A binder at this site has to cover a patch of β-strands where leucine, methionine, valine and alanine side chains lie among serines and backbone polar groups. Burying the greasy parts is generally favorable, but any polar group buried with them gives up its hydrogen bonds to water. The target is an IPT/TIG domain-containing protein from Betaproteobacteria. All structures and outcomes here are computed, and none rests on a binding measurement.

Target sequence: MNFLKLRRVVWATLFVCGTAMAAPHASVPSVATVGRPVAVTGGGFNPGALISVRVTGPGDTVSMAAVVVAADGSLTHTLVVAQDGAHRVQLLLADGSAATPELLFQATR

Starting minibinder, 70 residues: MEEIKRRTRKVFQEIKNILEEHPTEKTLNLLDWYETLKEVFRKAKTESLAEQVFKHSEYRYNELRKIIAQ

The predicted pose of the binder on its target:
């Protein structure tokens, strides 16, 4: 009378686990050193996609670069900043929309 | 592939013209991006990547037009 209800719960649990989707994601160390490399890494991108990287620093200073996503959907990009203080990193698609949430880091001397 | 390349070179020339005629902090912050994008374009072996280079360059060109129109 009750084994059918247990089977439904197990099936639903497996179905939820099987629907995990790869979404683009990225990260950066929260603290970085001025003049030293800072690694931006990510995954879940479309392989071969072209991404524009925008870095906004103190005084609304902006720099930009372009990077191509690897065959496994991963992304790696190296930054070097010239100013101490708060920096924002945005990964942008061809239409200027954000591919991932904004990343934040603090640069120190 | 030839048509995309032609349109992209035209957009690159327009971006270059803006950077030369309006060399401000707000326009010259794209210089590294522009040089990097040209290198990606030179190496592009697929129409898909060439199209993305075109689309990125066209979007940034339009944004540059807004910056210099202020």

Helix 2 of the binder runs along target residues V62 to V68, with its W33 over target M64, A65 and A66. Helix 3 covers target G48 to S52 and reaches the A94–G96 loop. Each candidate is compared with its parent, the best design up to that point.

## Candidate 1

W33→F/V40→I/H56→M is a predicted gain and becomes the parent. Binder F33 keeps the tryptophan's packing on target M64 to A66 without its hydrogen bonds, and I40 extends from target V68 to L50 and A66. Binder M56 covers much the same surface as histidine but drops the bonds to target L50 and S52. Nonpolar coverage may be worth more than those bonds, though no replacement is isolated.

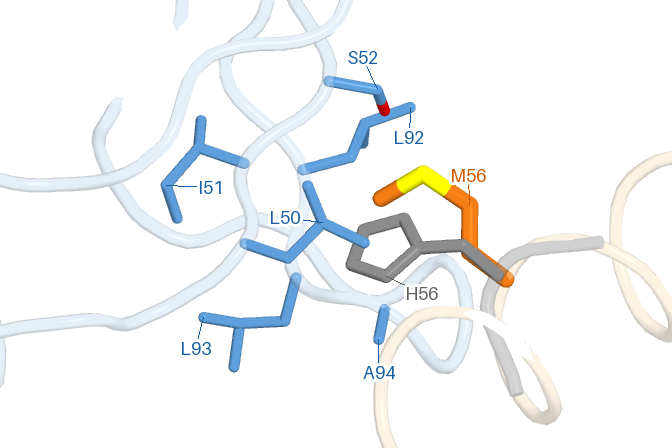
H56→M beside target L50, S52 and A94, with the old side chain gray, the new one orange and target residues blue. These views use one predicted model apiece and draw its polar contacts as dashes; the discussion ignores those that don't recur across predictions.

## Candidate 2

I40→Y/L49→S/M56→F comes out far behind in the prediction. No reliable bound arrangement emerges, so only the parent's contacts offer clues. Binder I40 and M56 both rest on target L50, and two rigid aromatic rings may not fit there. Binder L49 only grazes the target to begin with.

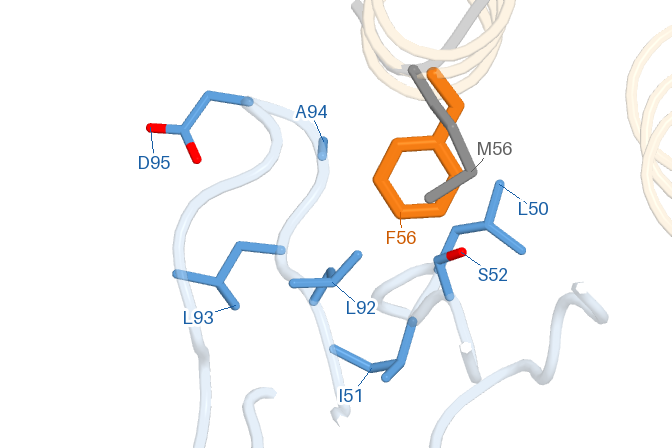
M56→F among target L50, I51, S52 and A94.

## Candidate 3

Predicted affinity is lower with N29→F/K55→I/M56→V. Binder F29 gains packing on target V62 and M64, and I55 keeps the lysine's contact with target A94. The shorter V56, however, no longer reaches target I51 or S52. Lost coverage at the center plausibly outweighs the addition at the edge.

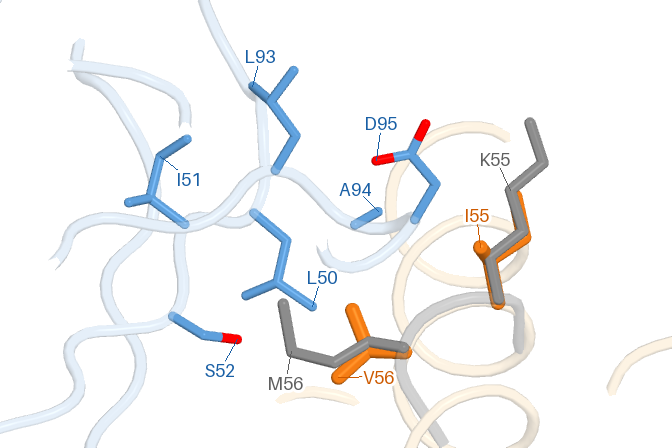
M56→V and K55→I near target L50, S52 and A94.

## Candidate 4

The calculation disfavors F33→A/Y59→I/R60→Y. Alanine retains target M64 but leaves A65 and A66, while isoleucine only brushes target D95 and G96, where the tyrosine ring rests in the parent. Binder Y60 meets target M64 as arginine does, and binder M56 loses target A94. Both helices appear to surrender useful surface.

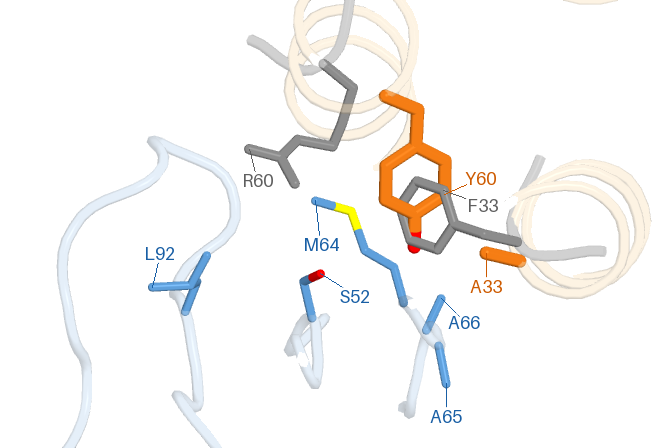
F33→A and R60→Y with target M64, A65 and A66.

## Candidate 5

H22→Y/A50→L/Y59→F comes out ahead in the prediction, and all three replacements are carried forward. Binder F59 lies on target D95 and G96 just as tyrosine does, and binder positions 22 and 50 make no lasting target contact before or after. With the backbone bond from binder M56 to target A94 also lost, the contacts do not explain the gain.

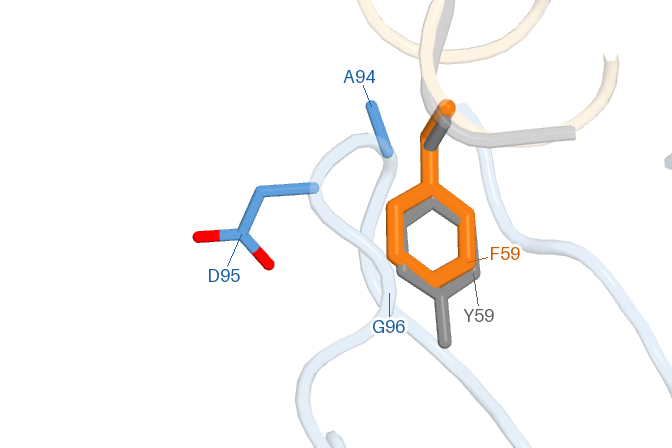
Y59→F beside target A94, D95 and G96.

## Candidate 6

F33→T/K55→R/M56→E brings a large predicted loss, and the binder cannot be placed with confidence. Threonine removes the ring covering target M64 to A66, while glutamate would put a charge against target L50 and I51, probably at a high cost in lost hydration. Arginine preserves the positive charge near target D95 and seems the mildest change.

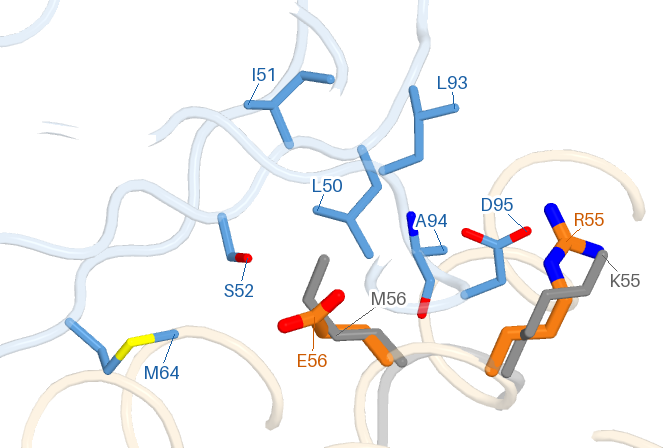
M56→E and K55→R, laid onto the parent's pose, near target L50, I51, A94 and D95.

## Candidate 7

R6→E/T36→D/R60→L is a better predicted binder and takes over as parent. Where threonine hardly reaches target A66, binder D36 packs against it and hydrogen-bonds to its backbone. Binder L60 gives up the arginine's contact with target M64, and position 6 stays off the interface. Binder F33 also picks up target S52, and M56 regains its backbone bond to target A94. The aspartate's bond is an attractive explanation, but the binder's more negative overall charge could contribute too.

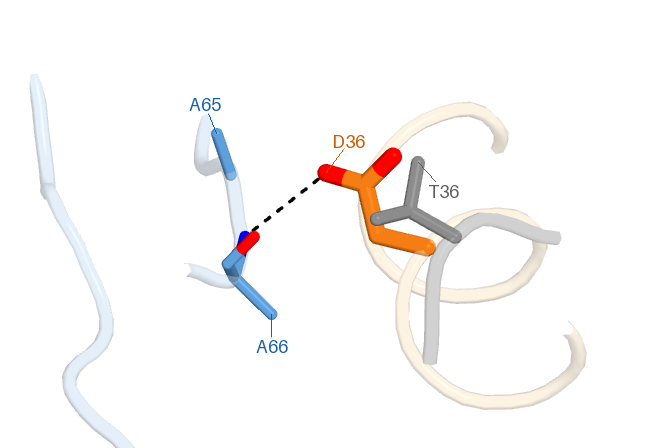
T36→D next to target A65 and A66.

## Candidate 8

With F33→Y/D36→P/F59→L, predicted affinity is much lower. Binder Y33 keeps its packing and adds a hydrogen bond to target S52, but P36 loses target A66, and L59 loses target L92 and D95. Proline may also distort helix 2, which would fit binder I40 letting go of target A66 and V68.

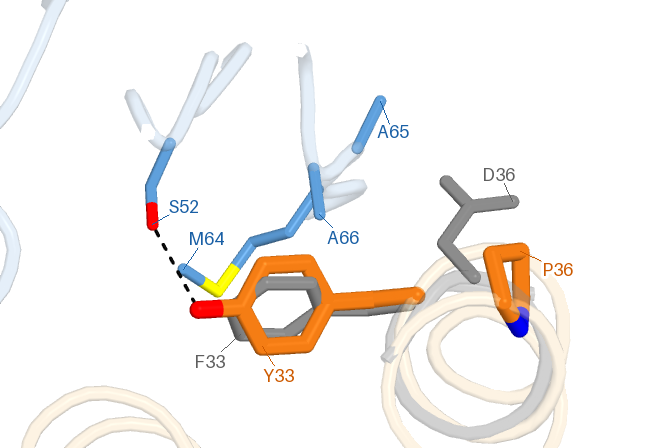
F33→Y and D36→P with target S52, M64, A65 and A66.

## Candidate 9

F33→G/Q52→W/V53→M is strongly disfavored by the calculation, which finds no dependable complex. Glycine removes a broad contact and tends to loosen a helix. Tryptophan is unlikely to reproduce the glutamine's bond to the target L50 backbone, and together with methionine it may crowd that leucine.

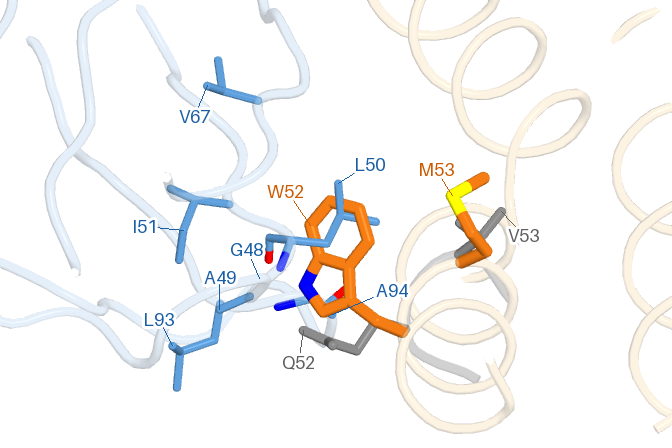
Q52→W and V53→M, laid onto the parent's pose, by target A49, L50 and A94.

## Candidate 10

L37→V/Q52→F/F59→M is a far poorer predicted binder. Binder V37 falls short of target A66, and neighboring D36 loses its hold there too. Binder F52 touches only target L50, with no hydrogen bond, while M59 trades target D95 and G96 for S52 and A94. A new salt bridge from binder E63 to target R54 apparently cannot offset the lost backbone bonds and packing.

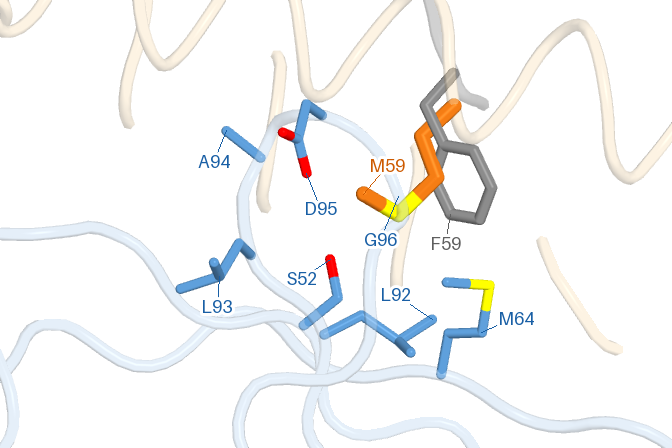
F59→M among target S52, M64, L92 and A94 to G96.

## Candidate 11

F33→I/L49→D/Q52→I falls far behind in the prediction, leaving no trustworthy pose. The β-branched I33 may cover target M64 to A66 less well than a flat ring, and binder I52 has no amide to offer the target L50 backbone. Aspartate would also bring charge close to the nonpolar target L50 and V68.

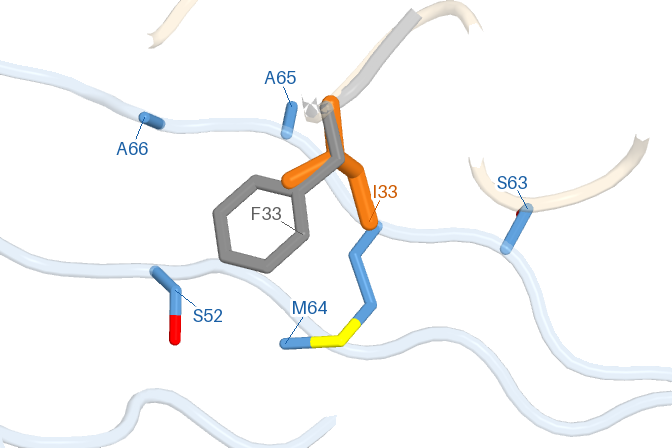
F33→I, laid onto the parent's pose, over target S52 and S63 to A66.

## Candidate 12

For L30→Y/F33→N/F59→D, the predicted loss is large. Binder Y30 keeps the leucine's contact with target M64. Binder N33 gains a backbone bond to that residue but loses target S52 and A66. Binder D59 abandons all of the phenylalanine's packing, perhaps repelled by target D95. Small polar groups seem poor substitutes for these rings.

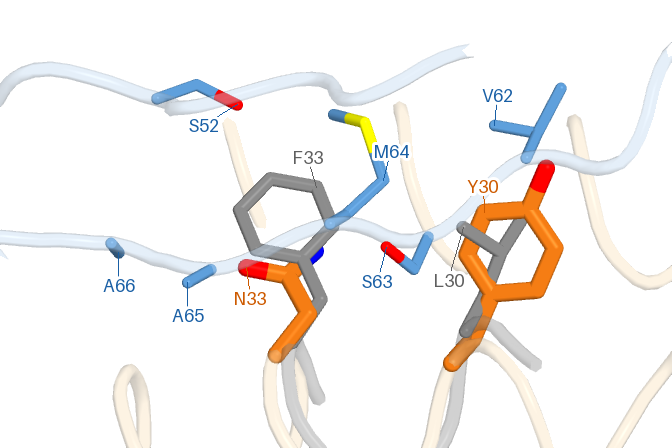
F33→N and L30→Y along target V62 to A66.

## Candidate 13

E6→R/D36→S/M56→H comes out behind in the prediction. Binder S36 still touches target A66 but lacks the aspartate's hydrogen bond. Binder H56 meets the same residues as methionine and bonds to the backbone of target L50 and A94, which may not repay the cost of burying its polar ring. Position 6 remains out of contact.

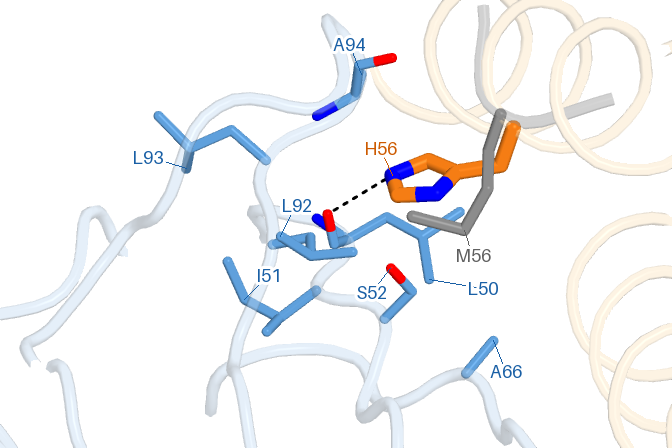
M56→H beside target L50, I51, S52 and A94.

## Candidate 14

D32→E/F33→Y/D36→E leaves predicted affinity essentially unchanged, and the parent stays. Binder Y33 preserves the ring's packing and bonds to target S52, E36 keeps the bond to the target A66 backbone, and E32 sheds only a glancing contact. Since tyrosine is tolerated here, candidate 8 more likely suffers from its proline, its leucine or both.

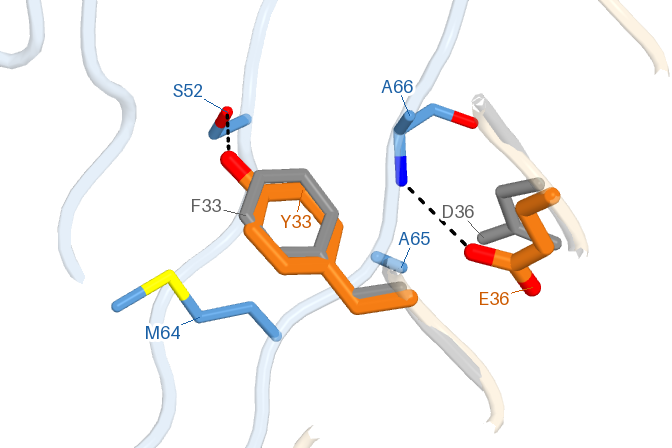
F33→Y and D36→E against target S52, M64, A65 and A66.

## Candidate 15

The calculation heavily disfavors D36→Y/L37→F/Q52→L and yields no credible docked structure. The replacements remove the side chains that bond to the backbone of target A66 and L50, and would set two bulky rings around A66. Added hydrophobicity alone does not seem to suit this site.

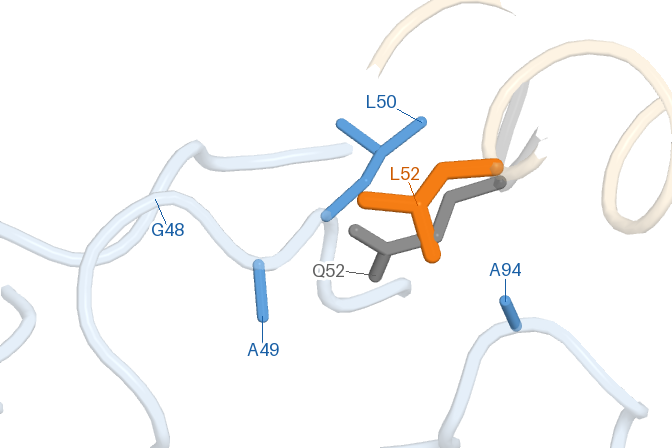
Q52→L, laid onto the parent's pose, near target G48, A49, L50 and A94.

## Candidate 16

D36→S/I40→V/M56→H is a predicted loss. Serine keeps the bond to target A66 this time, but binder V40 no longer reaches that residue. Histidine again bonds to target L50 and A94, while binder F59 slips off target L92 and D95. The result agrees with candidates 1 and 13 in suggesting methionine over histidine, although both losses also involve S36.

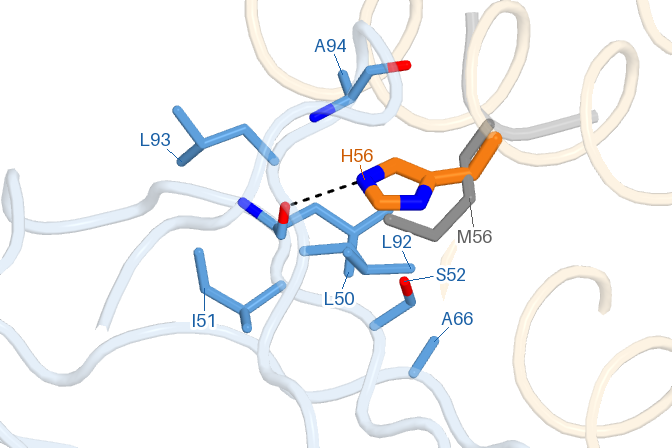
M56→H with target L50, S52, L92 and A94.

## What the predictions favor

The best design is candidate 7, a far better predicted binder than the start. It carries R6→E/H22→Y/W33→F/T36→D/V40→I/A50→L/H56→M/Y59→F/R60→L, and its interface is modelled with confidence.

Final sequence: MEEIKERTRKVFQEIKNILEEYPTEKTLNLLDFYEDLKEIFRKAKTESLLEQVFKMSEFLYNELRKIIAQ

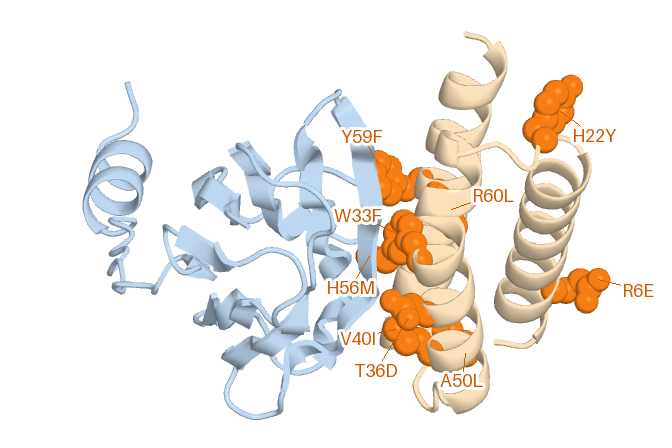
The final complex, with the target pale blue, the binder pale orange and side chains that differ from the start as orange spheres.

Because replacements always come in groups, the preferences at single positions are inferences. The predictions favor a nonpolar center: phenylalanine or tyrosine at binder position 33 over target M64 to A66, isoleucine at 40 spanning target L50, A66 and V68, and flexible methionine at 56 between target L50 and A94. Binder position 59 does best with an aromatic ring against target D95 and G96. Binder L30, L37, V53 and K55 complete the packing.

Around that center, the calculation favors polar side chains that reach the target backbone: aspartate or glutamate at binder position 36 for target A66, and glutamine at 52 for target L50. It disfavors designs that lose the ring at binder 33 or 59, put proline or tyrosine at 36, make 52 hydrophobic, or exchange M56 for something shorter, charged or ring-shaped.